# Antibody Fv mutants against an Actinomycetes transcriptional repressor

The target is a transcriptional repressor from Actinomycetes: MTTGHDATLTDQVRRAGMRATPGRVAALDFLRSHPHSTAAEVHAGIAARLPSLSMQSVHNVVNDLTEKGLLRRVDVPGAARYETQTGDNHHHIRCVFCHRIEDVECVTGEAPCLTPAAHASMPVLLSADVTFQAICAQCAELRESA

The starting Fv, numbered sequentially along each chain, is: VH: QVQLQESGPGLVKPSETLSLTCTVSGFSVSDFAGHWVRQAPGKGLEWLGVIGPGGDTAYNTPFTSRLTISVDTSKNQFSLKLSSVTAADTAVYYCARLDDDEDDHWGQGTLVTVSS VL: EIVLTQSPDFQSVTPKEKVTITCRASQSVYEDLHWYQQKPDQSPKLLIKHADELESGIPSRFSGSGSGTDFTLTINSLEAEDAATYYCQQQFTAKPTFGQGTKLEIK

Computed backbone of the complex, before any changes:
């Protein structure tokens, strides 16, 4: 392990046009290894390293990073979740019993993965966000053996 | 309206423990970190430490053996204890909310004198 | 630990003059450098955040500049009410530090 992720993440934040604050860098670092985390989970994961960060500051951090394209917001029931994997228009699948979320590959590999029926008023399609509802194998097994 | 107010004894004897409380309104100590900063008479500002909303702390290095910062969420307060004080600890003590993205808020400060 | 060194320590100035105060950090703090004003018997008051962002309610005669290790606070036309001690402060690390202060007096 030769270089720290903090230096690379610092440059990434600056290239996105933001000041490279410790909170922004730590949040990105945390989310690279903990995708689909809520802002509260991000805060809990970095609080020991950065005690001065408020929960409100972490909300601002993840919102600003999302606005600048460094994070993607995953809209699922409950609190919003965040991930660093952006730009590929992948989708999500959620277990309705345990609420685990996993990535699902976009079939075309590019946005937009889905094309709605043609409509003249909005002809330029940018992306399609899909969340599948499912039952994971673990929950399915538990329901059968019960 | 965000407010912070320091309280505690204004006079402490050498070798004893200086104890201060910051009472907070307009925000919850469970949502924001609380900072302690002091200023000796005629001197500059000295950051002492912080307690985060989750209870994690960081202390200025010279104070790590003597300083404890704690939080009481039920009273919306955070507190400072500085043990084994000497005359060098005479100062105005401020509590503050020093958030990177939000407005600064400071208490009015309280003078603590360490004297026999 | 990041040490902030201000210059000058003290300056006596005439109203309406331009005043420049510098702050040098012992290592890069990028843009995470802030300026405070403190008048006698008062709490510190934030003037400038992130090197150059003027806080709400602060007169436009105050401005900040710099990045990395070298920072400047400028008062373009000094008013009598600007007599105070000025501090730079960094929050780039988990342990904030203050500069030693610059006291401005009006002649």
């Amino acid at each position: 392990m030769t270089t720290g992720h903090d230096a690379t993440l610092t440059d990434q934040v600056r290239r996105a046009g933001m000041r490279a604050t410790p909170g922004r860098v730590a949040a990105l670092d945390f989310l690279r290894s903990h995708p689909h985390s809520t802002a509260a989970e991000v805060h809990a994961g970095i609080a020991a390293r950065l005690p001065s960060l408020s929960m409100q500051s972490v909300h601002n951090v993840v919102n600003d990073l999302t606005e600048k394209g460094l994070l993607r917001r995953v809209d699922v029931p409950g609190a919003a979740r965040y991930e660093t994997q952006t730009g590929d228009n992948h989708h999500h699948i959620r277990c309705v019993f345990c609420h685990r979320i996993e990535d699902v590959e976009c079939v075309t590999g590019e946005a937009p993965c889905l094309t709605p029926a043609a409509h003249a008023s909005m002809p330029v399609l940018l992306s399609a966000d899909v969340t599948f509802q499912a039952i994971c194998a673990q929950c399915a097994e538990l329901r059968e053996s019960a | 309206q965000v407010q912070l107010q320091e309280s505690g004894p204004g006079l402490v004897k050498p070798s004893e423990t200086l104890s201060l409380t910051c009472t907070v309104s307009g925000f919850s100590v469970s949502d924001f970190a609380g900072h302690w900063v002091r200023q000796a008479p005629g001197k500059g500002l000295e950051w002492l430490g912080v307690i985060g909303p989750g209870g994690d702390t960081a202390y200025n290095t010279p104070f790590t053996s003597r300083l404890t910062i704690s939080v009481d969420t039920s009273k919306n307060q955070f507190s400072l204890k500085l043990s084994s004080v000497t005359a060098a600890d005479t100062a105005v003590y401020y509590c503050a909310r020093l958030d990177d993205d939000e407005d600064d808020h400071w208490g009015q400060g309280t003078l603590v004198t360490v004297s026999s | 630990e990041i040490v902030l060194t201000q210059s000058p320590d003290f300056q006596s100035v005439t109203p309406k003059e331009k005043v420049t105060i510098t702050c040098r950090a012992s290592q890069s703090v990028y843009e995470d450098l802030h300026w405070y004003q403190q008048k006698p018997d008062q709490s510190p008051k934030l003037l400038i955040k992130h090197a150059d962002e003027l806080e709400s309610g602060i007169p436009s005669r105050f401005s900040g500049s710099g990045s990395g290790t070298d920072f400047t606070l400028t008062i373009n036309s000094l008013e009598a009410e600007d007599a105070a001690t000025y501090y730079c402060q960094q929050q780039f690390t988990a342990k904030p530090t203050f500069g030693q202060g610059t006291k401005l007096e009006i002649k």

All structures and binding effects described here are predicted by computation rather than measured.

## The heavy chain around target Pro51 and Ser52

What is the verdict on heavy G52Q? It is predicted to be strongly detrimental. Heavy Gly52, in CDR-H2, only grazes target Pro51, and with glutamine there the Fv cannot be placed reliably on the target. Glycine takes little room and allows unusual backbone angles, so crowding or strain is a plausible cause.

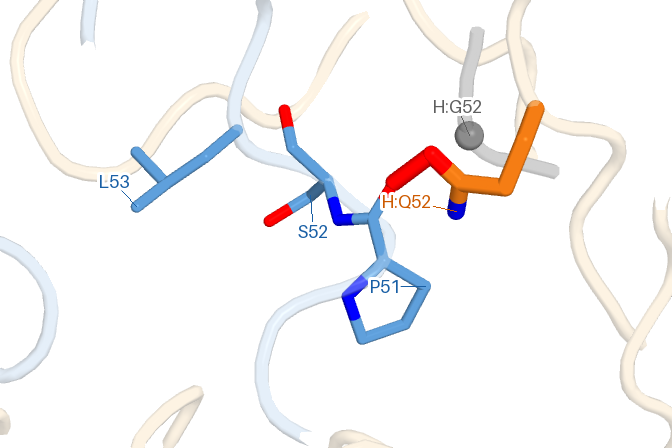
Heavy G52Q is shown with the old residue in gray, the new one in orange, and target Pro51, Ser52 and Leu53 in blue. Only one of the repeated predictions is pictured each time, with dashes for its possible hydrogen bonds; the text counts only contacts that most of the models share.

Is heavy D56G likely to hurt the interaction with the target? Yes, the prediction is that it hurts badly. Heavy Asp56, also in CDR-H2, rests against target Ala47 and Ala48 in a helix and Pro51 in the following loop. The mutant has no dependable binding arrangement. Glycine removes the side chain available for that packing and may also make the CDR too flexible.

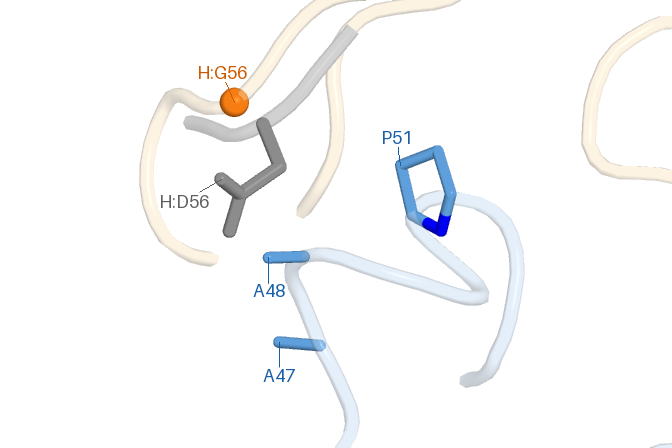
Heavy D56G appears with target Ala47, Ala48 and Pro51.

Relative to the starting design, is the mutant with heavy G52M and heavy D56V a tighter or a looser binder? It is predicted to be much looser. Both original residues border target Pro51, and no trustworthy complex emerges with hydrophobic side chains in their place. Bulk at heavy position 52 may again be the trouble, but the effects of the two edits cannot be separated.

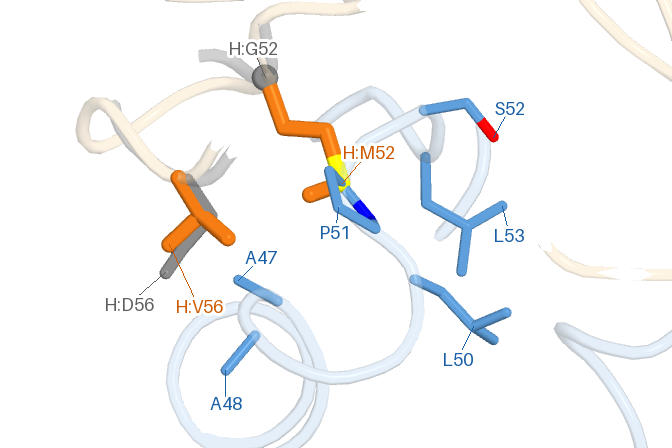
Heavy G52M and D56V are laid onto the earlier design's pose beside target Ala47, Ala48, Leu50, Pro51, Ser52 and Leu53.

Would you expect heavy A33I to loosen the Fv's hold on the target? Yes, the modelled hold loosens greatly. Heavy Ala33, in CDR-H1, sits against target Ser52, while the mutant's contacts remain uncertain. A space that suits a methyl group is probably too tight for branched isoleucine. The starting design is still the best design so far.

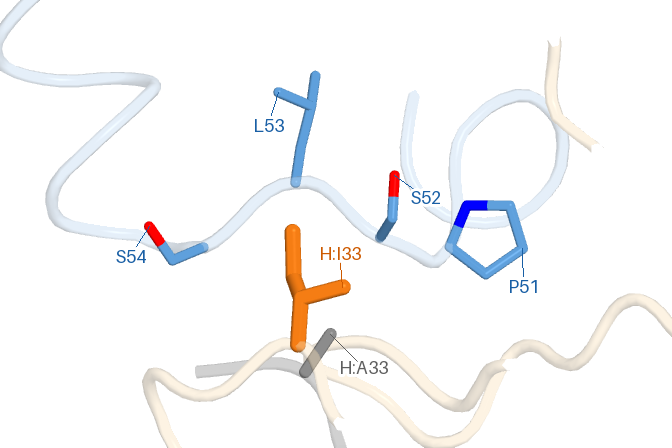
Heavy A33I is overlaid on the earlier design's pose with target Pro51, Ser52, Leu53 and Ser54.

## The light chain along target Arg14 to Pro22

Consider light F92W. Does it raise, lower or preserve binding? It raises predicted binding by a wide margin. Light Phe92, in CDR-L3, lies against target Pro22. Tryptophan keeps that contact and extends over target Ala20 and Thr21 in the adjoining loop. Aromatic rings pair well with proline, and the larger indole seems to help by covering more surface. This edit is carried forward into the best design so far.

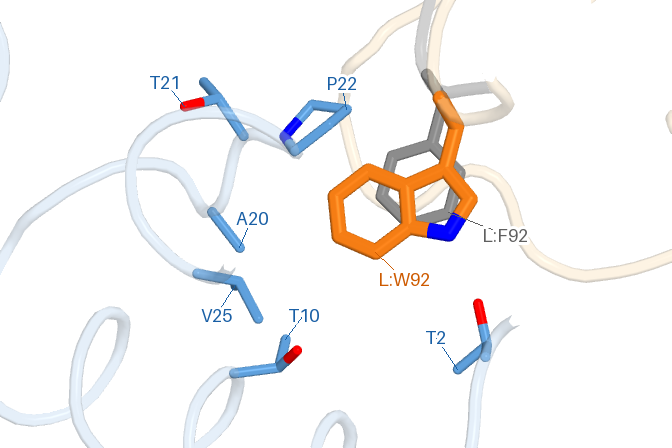
Light F92W is drawn with target Thr2, Thr10, Ala20, Thr21, Pro22 and Val25.

What is the verdict on heavy D56V together with light W92S? The pair is computed to be strongly detrimental. Light Ser92 only brushes target Pro22 and Leu50, giving up the broad tryptophan contact. Heavy Val56 keeps target Ala47 and Pro51 but loses Ala48, and light Glu31 stops packing against target Arg19.

New contacts do not compensate: heavy Val50 meets target Pro51, light Asp32 meets target Pro22, and heavy Asp99 hydrogen-bonds to the backbone of target Ser54. Losing the indole is a likely cost, although neither edit is tested alone.

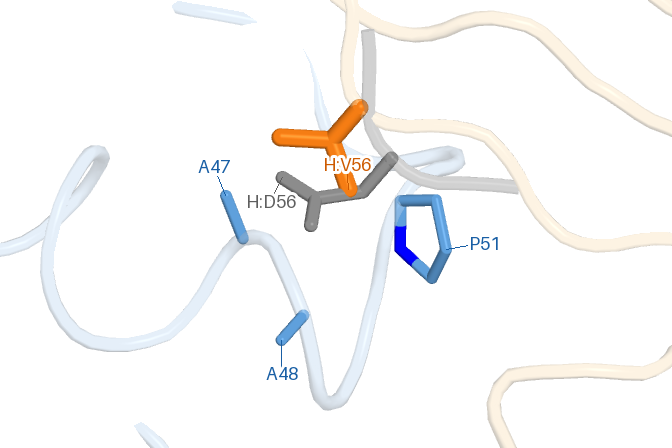
Heavy D56V is shown beside target Ala47, Ala48 and Pro51.

Is light E31R likely to hurt the interaction? Yes, it is expected to hurt severely. Light Glu31, in CDR-L1, forms a salt bridge with target Arg14 and leans on target Arg19. The mutant yields no reliable placement. Reversing the charge presumably replaces an attraction with repulsion from both target arginines.

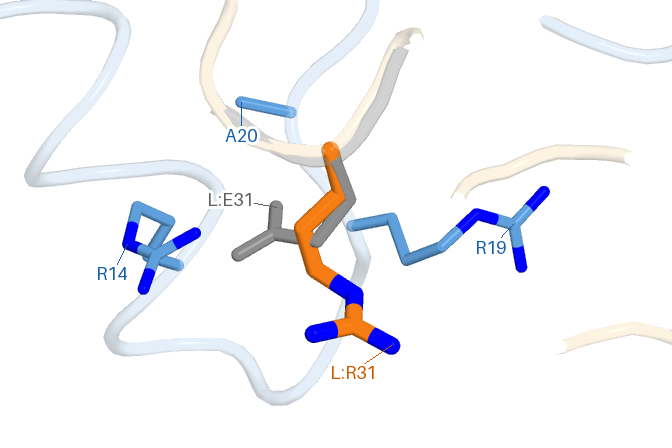
Light E31R is laid onto the earlier design's pose near target Arg14, Arg19 and Ala20.

## The heavy chain along target Pro51 to Ser57

Relative to the best design so far, is the heavy D99Y mutant a tighter or a looser binder? It is modelled as far looser. Heavy Asp99, in CDR-H3, hydrogen-bonds to target Ser54 and Ser57, and with tyrosine the binding arrangement becomes uncertain. A compact carboxylate is a good partner for neighboring serines, and a large ring probably cannot reproduce that geometry.

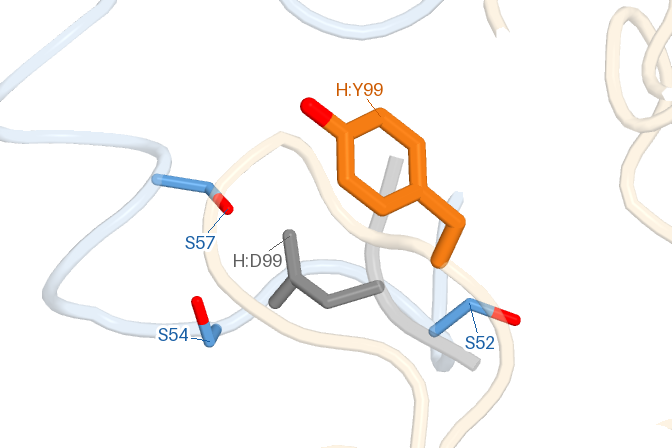
Heavy D99Y is overlaid on the earlier design's pose with target Ser52, Ser54 and Ser57.

Would you expect heavy F32L to loosen the hold on the target? Yes, the predicted hold is much weaker. Heavy Phe32, in CDR-H1, presses against target Ser54, whereas leucine makes no lasting contact. Packing also disappears between heavy Asp56 and target Pro51, light Glu31 and target Arg19, and light Trp92 and target Ala20. Meanwhile, heavy Val50 gains target Pro51 and light Asp32 gains target Pro22. Such scattered changes suggest that the ring helps seat the whole Fv.

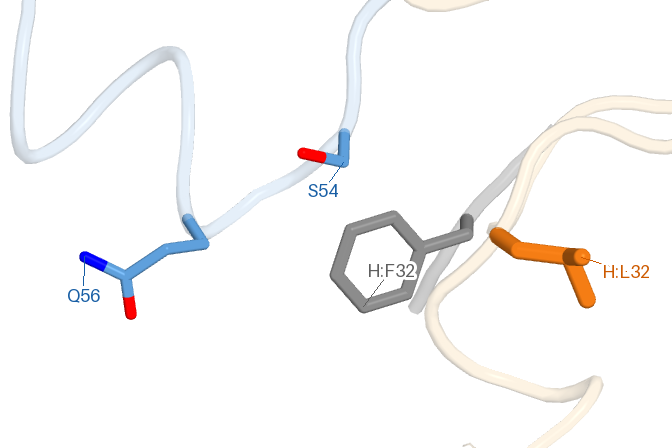
Heavy F32L appears with target Ser54 and Gln56.

Consider heavy H35N. Does it raise, lower or preserve binding? It lowers computed binding. Heavy His35 just reaches target Ser52, and the shorter asparagine has no consistent contact. A new hydrogen bond from the backbone of light His50 to target Arg19 does not offset the change. The faint lost contact explains little, though histidine may also support the nearby CDRs.

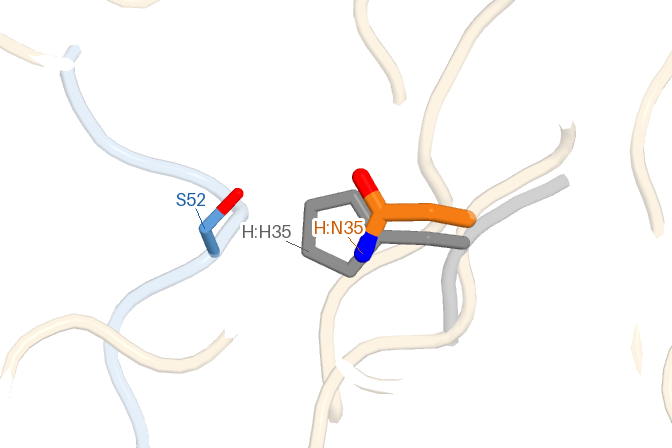
Heavy H35N is drawn beside target Ser52.

What is the verdict on heavy V50A? It is predicted to be detrimental. In the best design so far, heavy Val50 of CDR-H2 lightly touches target Pro51 and Ser52. Alanine retains only the touch on Ser52. Removing two methyl groups may leave a gap beside this target loop.

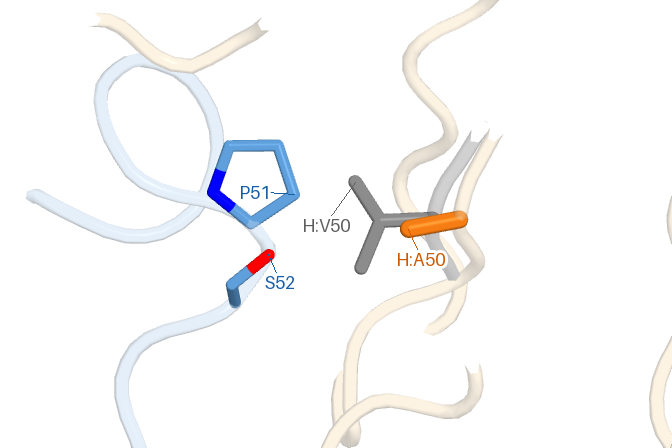
Heavy V50A is shown with target Pro51 and Ser52.

## Both chains at the target's Arg19 and Pro51 loops

Is light P96F likely to hurt the interaction? No, it is predicted to help. Light Pro96, in CDR-L3, has no persistent contact with the target, while phenylalanine reaches target Ser52 and packs against it. The ring plausibly fills spare room beside a residue that heavy Ala33 already contacts. The best design so far now carries light F92W and P96F.

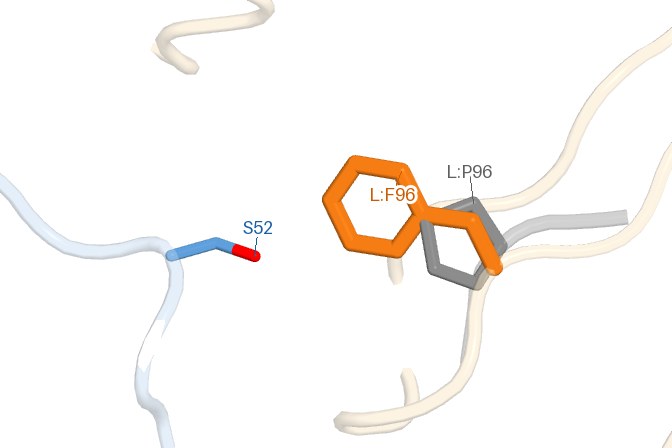
Light P96F appears beside target Ser52.

Relative to the best design so far, is the mutant with light H50Q and light A94L a tighter or a looser binder? It is computed to be much looser. Light His50, in CDR-L2, grazes target Arg19, and light Ala94, in CDR-L3, grazes target Arg49 and Pro51. The mutant cannot be positioned with confidence. Leucine may crowd the target, or glutamine may be a poor substitute for a ring, but the pair does not reveal which matters.

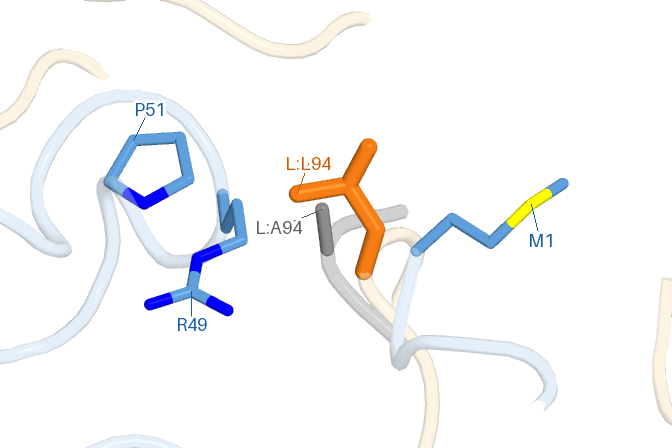
Light A94L is drawn with target Met1, Arg49 and Pro51.

Would you expect heavy P53W to loosen the hold on the target? Yes, the modelled hold loosens. Heavy Pro53, in CDR-H2, makes glancing contact with target His43, Pro51 and Leu53. Despite its size, tryptophan finds no stable contact, and heavy Asp56 loses its packing against target Pro51. Proline's rigidity may be what keeps this CDR in a useful shape.

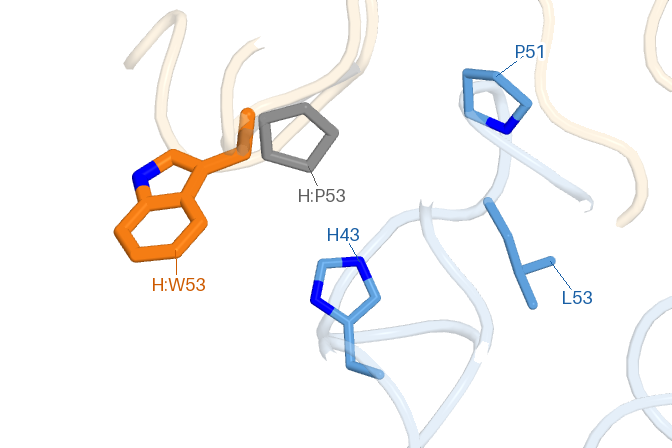
Heavy P53W is shown with target His43, Pro51 and Leu53.

Consider light D32V with light H50Y. Does the pair raise, lower or preserve binding? It raises predicted binding. Light Tyr50 lies against target Arg19, which histidine only skims. In CDR-L1, light Val32 brushes target Ala20, Thr21 and Pro22, where aspartate brushes Pro22 alone. Tyrosine offers arginine a broad aromatic face, and valine may suit the surface around the proline better than a charge does. Either or both could account for the gain, and both edits are carried forward.

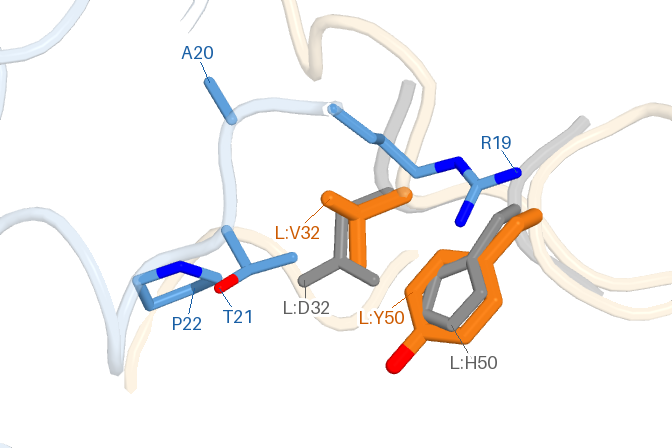
Light D32V and H50Y appear with target Arg19, Ala20, Thr21 and Pro22.

What is the verdict on heavy T57K? It is predicted to be about neutral. Threonine and lysine at this CDR-H2 position both make only marginal contact with target Pro51, so the added length and charge probably extend into solvent. The edit is not kept.

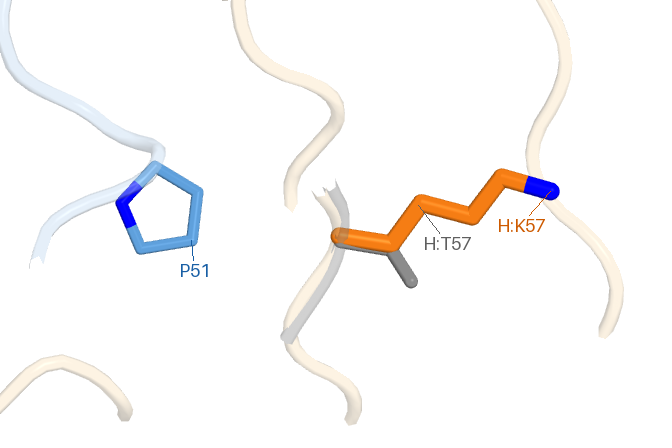
Heavy T57K is drawn beside target Pro51.

## The interface as a whole

The best design overall carries light D32V, H50Y, F92W and P96F with an unchanged heavy chain. Its interface is modelled with confidence, and it is predicted to bind far better than the starting design.

Its sequence is: VH: QVQLQESGPGLVKPSETLSLTCTVSGFSVSDFAGHWVRQAPGKGLEWLGVIGPGGDTAYNTPFTSRLTISVDTSKNQFSLKLSSVTAADTAVYYCARLDDDEDDHWGQGTLVTVSS VL: EIVLTQSPDFQSVTPKEKVTITCRASQSVYEVLHWYQQKPDQSPKLLIKYADELESGIPSRFSGSGSGTDFTLTINSLEAEDAATYYCQQQWTAKFTFGQGTKLEIK

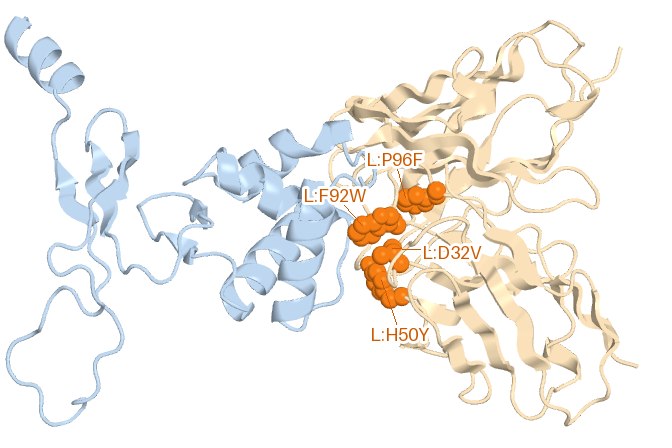
The whole complex shows the target in pale blue and the Fv in pale orange, with side chains that differ from the start as orange spheres.

Along the target's Arg14 to Pro22 stretch, the predictions favor acidic and aromatic side chains on the light chain. Light Glu31 forms a salt bridge with target Arg14, and light Trp92 covers target Ala20 through Pro22. Light Tyr50, against target Arg19, is favored together with light Val32. Light Glu53 also forms a salt bridge with target Arg19, and light Tyr30 rests on target Thr10 and Arg14, although no mutant tests these two.

Along the target's Ala47 to Asn60 stretch, the predictions favor a close fit with well-placed hydrogen bonds. That means small residues at heavy Ala33 and Gly52, rigid heavy Pro53, and retention of heavy His35, Val50 and Asp56. Aromatic rings are preferred at heavy Phe32, against target Ser54, and at light Phe96, against target Ser52. In the best design, heavy Asp99 hydrogen-bonds to target Ser54, while the untested heavy Asp101 bonds to target Ser57 and Asn60.

The predictions disfavor a positive charge at light position 31, extra bulk at heavy positions 33, 52, 53 and 99, and smaller side chains at heavy positions 32, 35, 50 and 56. They favor keeping the heavy chain's fit around the target's Pro51 to Ser54 loop and adding aromatic surface where the light chain has room for it.